The target is a Roadblock/LC7 domain-containing protein from Myxococcota. Its site consists of a largely hydrophobic helix face, the long loop that follows it and a nearby strand.

Target sequence: MNWILEDRRSRRSTDRYIALRYQLEHTRGQGGLEALVLADEEGLVVASSGDATVCEELGAVAPLLGSTFLGRSMPPLLRGAEVAVRPVAVYGQNLFLASVGGGVARDAHMSTTKSGVERILVCN

Starting minibinder, 91 residues: SSVSEEEVRRLKEALIRSFPEIFRDERKVREMLENWVKFGRKLARRRPEFAEEILRPVERGERALESGASLDALIFALAALMLRVAEVIRR

Computed backbone of the complex, before any changes:
């Protein structure tokens, strides 16, 4: 169950959703990423920035990539594939932050964005 | 389209080196390969323009799962599929 999507009808949850959108849009712009998504364990997109088709595909695969590496960074050889995933654990639910593009600075942007997403979802 | 066997081998070796607790466990590798094969088939259906390209490593993975392949062969099949999926997603 995705409590974030279920809870979006409240004023506090609407504010969090807007904050997530802003965070992802900011990161995508700063990092030069092609796409950036936050997805749940079932591959449903919670928030995204970038082309809608790319984000939907990225969200669908994000739990699989995140589960394969058990939340650890992908080996450097996968950088040539230009896809990265970081798990985000919130109140017993696993979410996945996934990106396409971004070059050598991608990992730093992903780490910063993960922290920002965690603050948004946990803080308040 | 040009994922080389050398790239696949390098990824396989990096996976084993970086995640020995996972990639030395045949049960976990089989489970992962099964999940990736299922995803690859779904991706091929959603993106028919890339179906042949995706299904090639998918079918290799399926054959490895069915044939009693070695752990090394299973990880190789998994690595090949991972690289192909990542390439297609960007397109």
């Amino acid at each position: 169950m995705n409590w974030i999507l279920e809870d979006r009808r409240s004023r506090r949850s609407t504010d969090r959703y807007i904050a997530l959108r802003y965070q992802l849009e900011h990161t995508r712009g700063q990092g030069g990423l092609e796409a950036l998504v936050l997805a749940d364990e079932e591959g449903l997109v919670v928030a995204s920035s970038g082309d809608a088709t790319v984000c939907e595909e990225l969200g669908a695969v994000a739990p699989l990539l995140g589960s394969t590496f058990l939340g650890r960074s992908m080996p450097p050889l996968l950088r040539g594939a230009e896809v990265a995933v970081r798990p985000v654990a919130v109140y017993g639910q696993n979410l996945f932050l996934a990106s396409v593009g971004g070059g050598v600075a991608r990992d730093a942007h992903m780490s910063t964005t993960k922290s920002g997403v965690e603050r948004i979802l946990v803080c308040n | 389209s040009s994922v080389s066997e050398e790239e696949v081998r390098r990824l396989k070796e990096a996976l084993i080196r970086s995640f020995p607790e996972i990639f030395r466990d045949e049960r976990k590798v089989r489970e992962m390969l099964e999940n990736w094969v299922k995803f690859g088939r779904k991706l091929a259906r959603r993106r028919p323009e890339f179906a042949e390209e995706i299904l090639r490593p998918v079918e290799r993975g399926e054959r490895a799962l069915e044939s009693g392949a070695s752990l090394d062969a299973l990880i190789f099949a998994l690595a090949a599929l991972m690289l192909r999926v990542a390439e297609v997603i960007r397109r």

The target helix presents Glu57, Val61, Leu64, Leu65, Thr68 and Phe69, while the loop contributes residues from Arg72 to Val83. Every change below is made in the binder. All structures and outcomes are predictions, with no affinity measurements behind them.

## Round 1: Trp36

Trp36→Tyr, in binder helix 3, decreases predicted affinity relative to the starting design. The tryptophan lies against target Leu64 and Leu65 and hydrogen-bonds to Thr68, whereas the variant cannot be placed reliably on the target. Tyrosine is also aromatic and can donate a hydrogen bond, but its hydroxyl may be poorly positioned for this patch.

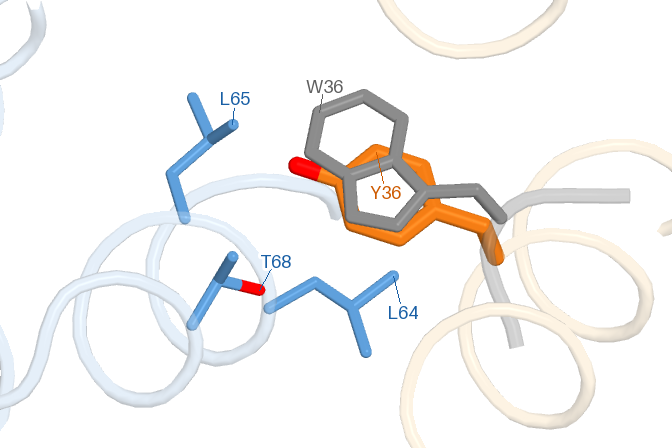
Trp36→Tyr, with the old side chain in gray, the new one in orange and target Leu64, Leu65 and Thr68 in blue. Here and below, any dashes link polar atoms that lie close in one sampled model; the text counts only contacts that most of the models share.

## Round 2: Arg90

Arg90→Lys, in helix 5, is predicted to be tolerated, with no clear gain or loss. Lysine keeps the salt bridge to target Glu82 and gives up arginine's contact with Val100, which suggests that this contact adds little. The starting design remains the running best.

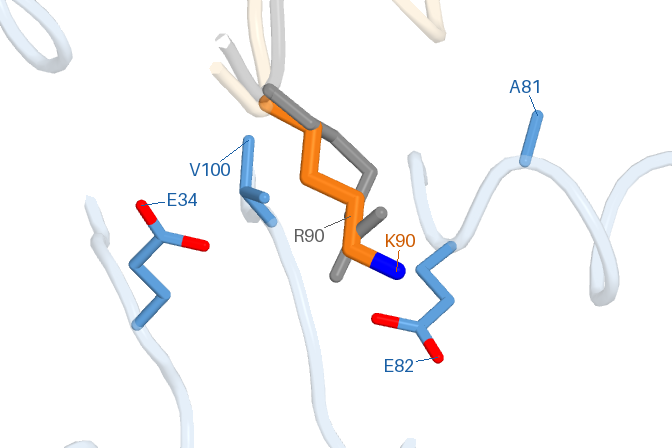
Arg90→Lys beside target Glu34, Ala81, Glu82 and Val100.

## Round 3: Phe19 and Ile89

Phe19→Leu and Ile89→Arg together are predicted to destabilize the complex and are dropped. Phe19, in a binder loop, meets target Phe69, Arg72 and Pro75, and Ile89 in helix 5 covers target Val61. No dependable binding mode emerges for the variant. Losing the ring or bringing a charge to a hydrophobic contact could each be responsible.

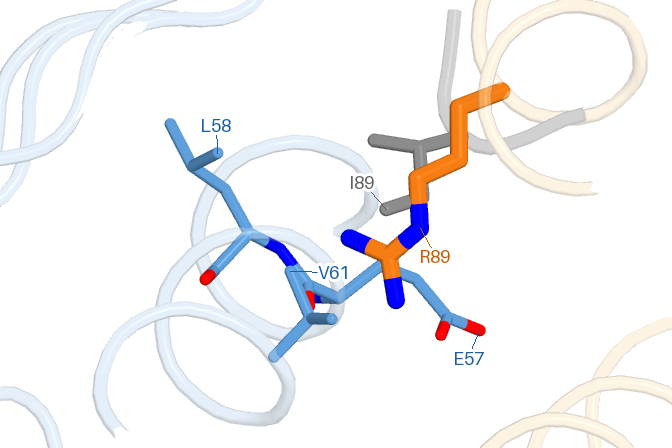
Ile89→Arg, overlaid on the earlier pose, with target Glu57, Leu58 and Val61.

## Round 4: Trp36

With Trp36→Asn, the predicted effect is negative, so tryptophan stays. The variant's position on the target is uncertain. A short, polar amide probably cannot replace the broad surface that the indole offers to target Leu64 and Leu65.

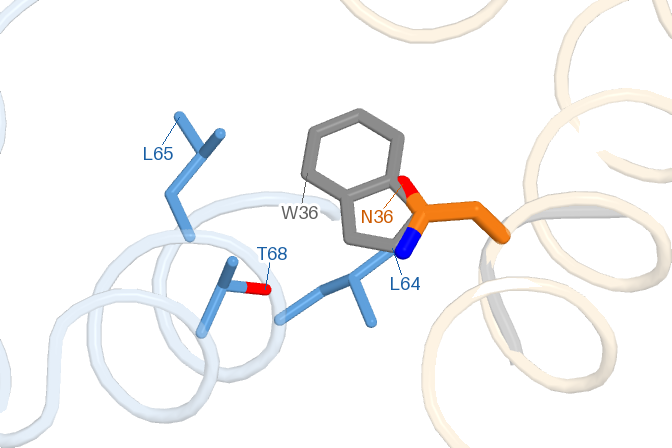
Trp36→Asn, overlaid on the earlier pose, with target Leu64, Leu65 and Thr68.

## Round 5: Met32 and Leu83

Met32→Leu in helix 3 comes with Leu83→Glu in helix 5, and the modelled interface improves. Binder position 32 rests on target Thr68 before and after. Leu83 only grazed target Leu78, while Glu83 lies against target Arg79, where its negative charge may be welcome, although no salt bridge is modelled. Neither change can be credited alone, and both enter the running best.

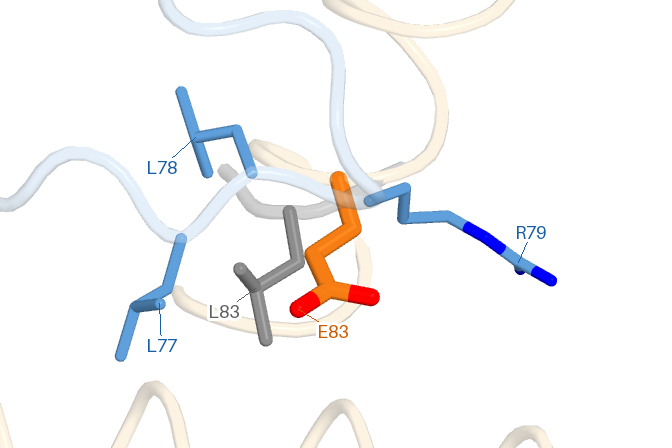
Leu83→Glu near target Leu77, Leu78 and Arg79.

## Round 6: Phe39

Phe39→Asp, in helix 3, is predicted to be severely damaging and is not kept. The ring spans Ala60, Val61 and Leu64 of the target helix, but aspartate reaches only Leu64. The likely cost is lost hydrophobic coverage, plus a carboxylate partly withdrawn from water against a nonpolar surface.

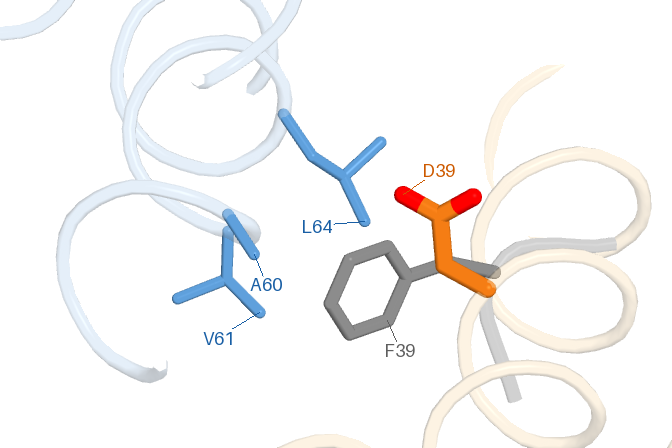
Phe39→Asp facing target Ala60, Val61 and Leu64.

## Round 7: Leu11

Leu11→Phe, in helix 1, greatly increases predicted affinity. Leucine contacted target Leu78, whereas phenylalanine lies across Met74, Pro75 and Leu77, and binder Glu7 picks up the contact with Leu78. The larger, flat side chain appears to fit this hydrophobic stretch of the target loop more fully. Phe11 joins the running best.

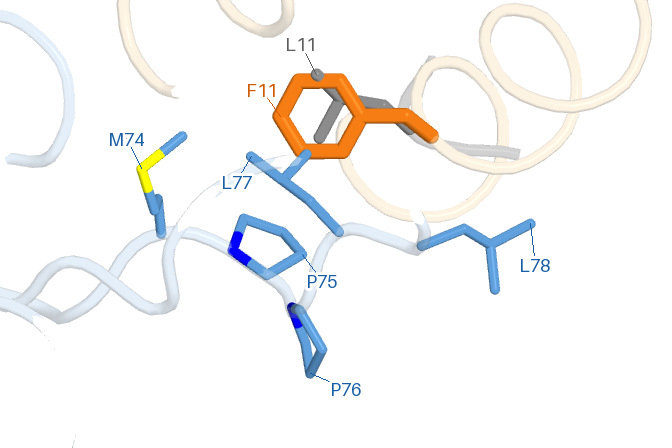
Leu11→Phe beside the target loop from Met74 to Leu78.

## Round 8: Ser18 and Trp36

When Ser18→Gln is paired with Trp36→Phe, the modelled interface deteriorates sharply. In helix 1, Gln18 settles against target Pro75, which serine only brushed. Phe36 retains target Leu64 and Leu65 but loses Val61 and the hydrogen bond to Thr68. Binder Phe11 also parts from target Met74, and binder Arg47 loses its salt bridge to target Glu57. These losses may explain the result, but cannot be pinned on one change. The pair is dropped.

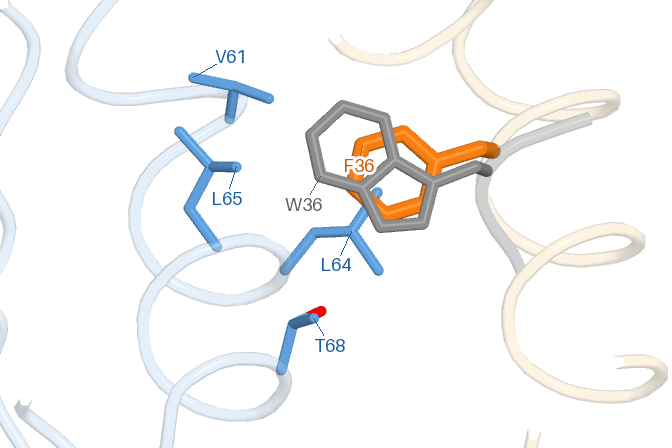
Trp36→Phe with target Val61, Leu64, Leu65 and Thr68.

## Round 9: Phe19, Arg47, Met82 and Ile89

The predicted effect of Phe19→Trp, Arg47→Phe, Met82→Gln and Ile89→Leu is strongly negative, and none is retained. In the running best, Phe19 and Met82 both touch target Phe69, Arg47 pairs with target Glu57, and Ile89 meets target Glu57, Leu58 and Val61. The variant has no trustworthy placement, so disturbed packing around Phe69 and the missing charge are only possible causes.

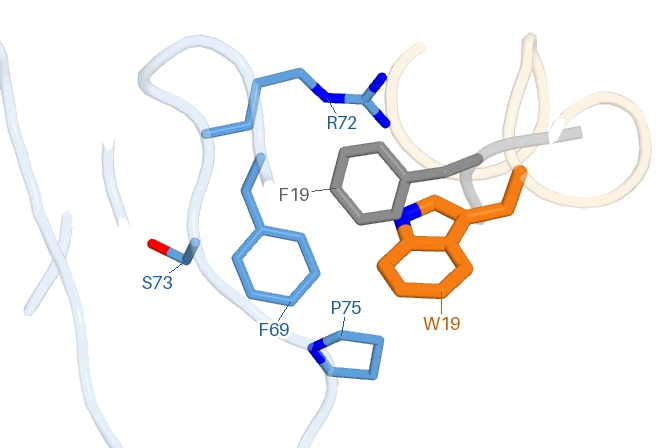
Phe19→Trp, overlaid on the earlier pose, with target Phe69, Arg72, Ser73 and Pro75.

## Round 10: Phe19, Phe39, Arg46 and Arg47

Phe19→Met, Phe39→Glu, Arg46→Lys and Arg47→Lys are predicted to destabilize the complex greatly. Met19 trades target Pro75 for Leu70, and Glu39 loses target Ala60 and Val61. Lys47 preserves its salt bridge to target Glu57, but Lys46 does not. The binder shifts, and its helix 1 loses contacts with target Met74 and Leu78. An acid at position 39 is a plausible contributor, given round 6. The running best stands.

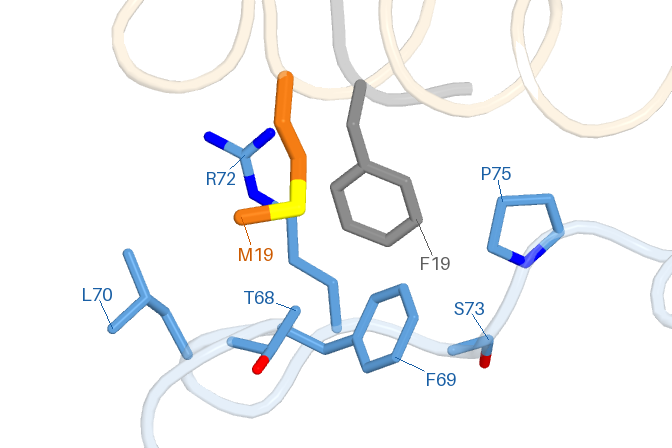
Phe19→Met among target Phe69, Leu70, Arg72 and Pro75.

## Round 11: Glu7, Phe11, Arg47 and Ala86

With Glu7→Tyr, Phe11→Met, Arg47→Tyr and Ala86→Val, predicted affinity decreases, and the set is discarded. Tyr7 hydrogen-bonds to the backbone of target Leu77, and Val86 reaches target Arg79. However, Met11 lacks the ring's contacts with target Met74 and Pro75, and the salt bridges from binder positions 46 and 47 to target Glu57 both disappear. The losses seem to outweigh the gains.

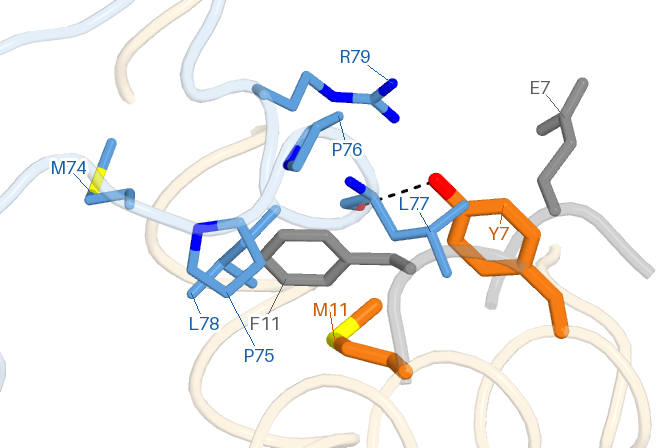
Phe11→Met and Glu7→Tyr along the target loop from Met74 to Arg79.

## Round 12: Trp36, Lys42, Ala86 and Val88

The combination of Trp36→Phe, Lys42→Arg, Ala86→Phe and Val88→Ile is predicted to be advantageous, and all four carry forward. In helix 5, Ala86 scarcely reached the target, while Phe86 engages target Leu65, Met74 and Val83, bridging helix and loop. Phe36 again keeps target Leu64 and Leu65 without the Thr68 hydrogen bond, and positions 42 and 88 make no lasting contact.

Elsewhere, binder Ile22 and Phe23 gain target Phe69 and binder Asn35 gains target Leu64, although helix 1 sheds some loop contacts. The added bulk of Phe86 is an attractive explanation, but it is not tested alone.

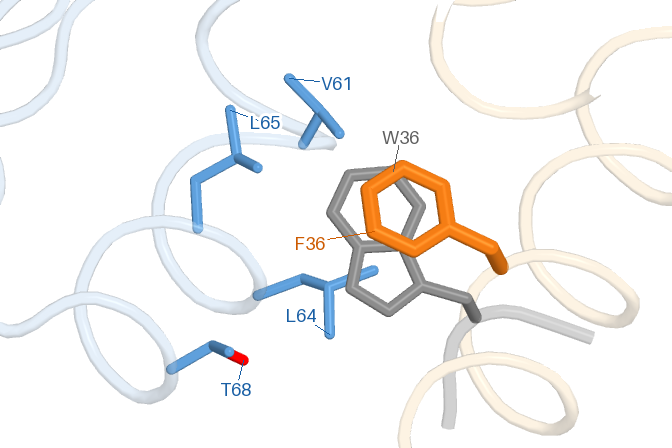
Trp36→Phe next to target Val61, Leu64, Leu65 and Thr68.

## Round 13: Ser1 and Phe19

Ser1→Gln with Phe19→Trp causes a large decrease in predicted affinity, and neither is kept. The binder's first residue loses its hydrogen bond to target Arg79. Trp19 retains target Phe69, Arg72 and Met74 and adds Ser73 and Pro75. Touching more residues need not mean fitting better: the indole may crowd the loop, or the lost hydrogen bond may matter.

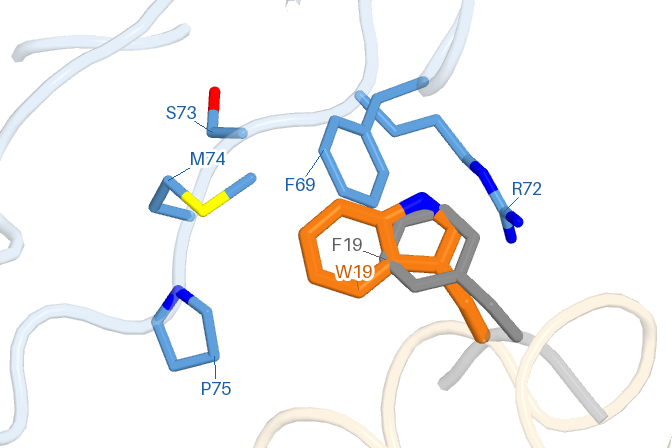
Phe19→Trp with target Phe69, Arg72, Ser73, Met74 and Pro75.

## Round 14: Asn35, Phe39, Phe86 and Glu87

Together, Asn35→Arg, Phe39→Leu, Phe86→Arg and Glu87→Arg are predicted to be highly damaging, leaving the running best unchanged. Beforehand, Asn35 and Phe39 cover the target helix, Phe86 sits among target Leu65, Met74 and Val83, and Glu87 has no stable partner. No convincing complex is modelled afterwards. Arginine in place of a ring with hydrophobic neighbours is one likely problem among several.

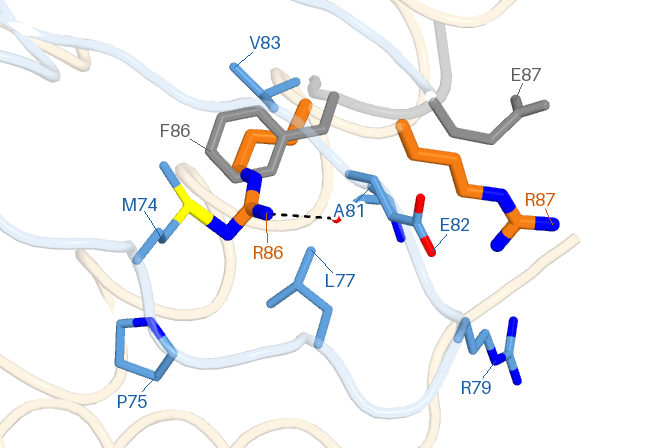
Phe86→Arg and Glu87→Arg, overlaid on the earlier pose, near target Met74, Arg79, Glu82 and Val83.

## Round 15: Arg84

Arg84→Glu, in helix 5, has a strongly negative predicted effect and is dropped. Neither side chain makes a persistent contact with the target, so the contacts do not explain this result. The charge reversal might affect the binder's own fold or its longer-range electrostatics.

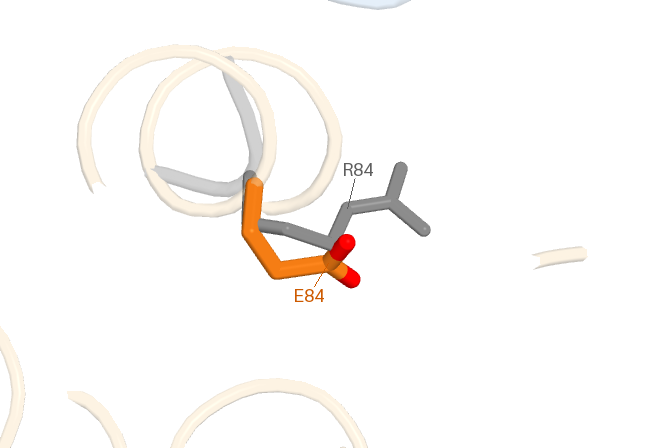
Arg84→Glu, with no target residue close enough to be drawn.

## Round 16: Phe23

After Phe23→Ala, in helix 2, the modelled interface deteriorates greatly. Alanine cannot reach target Phe69, and binder Arg47 loses target Thr53. New contacts from binder Glu7 and Glu83 to target Arg79, and from binder Phe86 to target Val61, do not compensate. This suggests that the aromatic pairing with Phe69 matters, though the ring may also support the binder's fold. Phe23 stays.

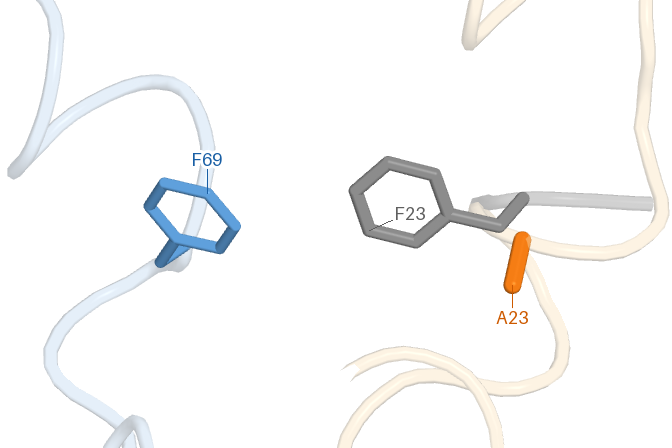
Phe23→Ala opposite target Phe69.

## Round 17: Met82

Met82→Gln, in helix 5, is predicted to destabilize the complex severely, so methionine is retained. It presses against target Phe69, whereas glutamine only skims Phe69 and Met74. The two side chains are similar in length, which points to a need for nonpolar character beside the target's ring.

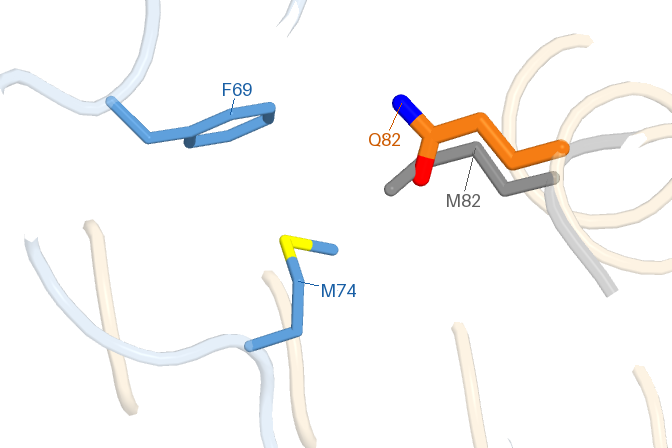
Met82→Gln near target Phe69 and Met74.

## Round 18: Ser18

With Ser18→Gln alone, predicted affinity increases, and the change is kept. Serine made a backbone hydrogen bond with target Arg72. The longer glutamine bonds to the backbone of target Ser73 and leans on Pro75, while binder Phe86 gains target Leu78. Its reach and amide seem to suit the loop. Gln18 and Phe36 fared badly together in round 8, so their effect probably depends on the other changes introduced in round 12.

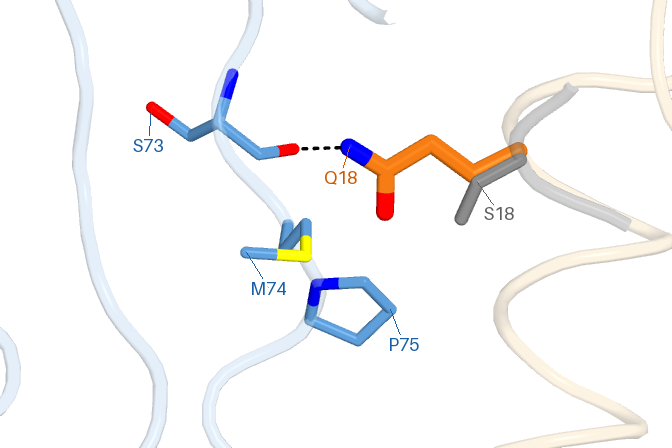
Ser18→Gln with target Ser73, Met74 and Pro75.

## The resulting design

The design from round 18 is the best overall, with predicted affinity far above that of the start and a confidently modelled interface. It carries Leu11→Phe, Ser18→Gln, Met32→Leu, Trp36→Phe, Lys42→Arg, Leu83→Glu, Ala86→Phe and Val88→Ile.

Final sequence: SSVSEEEVRRFKEALIRQFPEIFRDERKVRELLENFVKFGRRLARRRPEFAEEILRPVERGERALESGASLDALIFALAALMERVFEIIRR

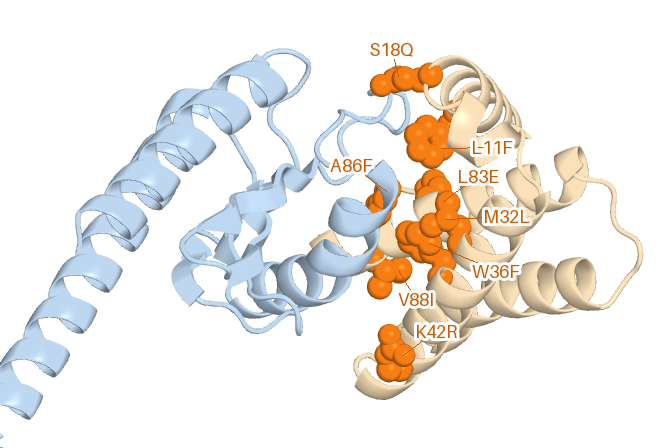
The whole final complex, with the target in pale blue, the binder in pale orange and side chains that differ from the start as orange spheres.

## What this target wants

The predictions favor broad hydrophobic coverage of both helix and loop. Single changes give the clearest support for binder Phe11 against the target loop around Pro75, Phe39 over target Ala60 and Val61, and Phe23 and Met82 around target Phe69. Combined changes also point to Phe19 beside target Phe69 and Phe86 between target Leu65 and Met74. Position 36 appears to need a hydrophobic ring over target Leu64 and Leu65: tryptophan or, in a suitable background, phenylalanine.

Among polar contacts, the favored design has Gln18 bonding to the target loop's backbone, Glu7 and Glu21 pairing with target Arg79 and Arg72, and Arg46 pairing with target Glu57. Either arginine or lysine appears acceptable at binder position 90.

The predictions disfavor shrinking the rings at binder positions 19 and 23, putting charged or polar groups at 36, 39 or 82, and reversing the charge at 84. Tryptophan at 19 and arginine at 86 or 89 also look best avoided, though they appear only alongside other changes.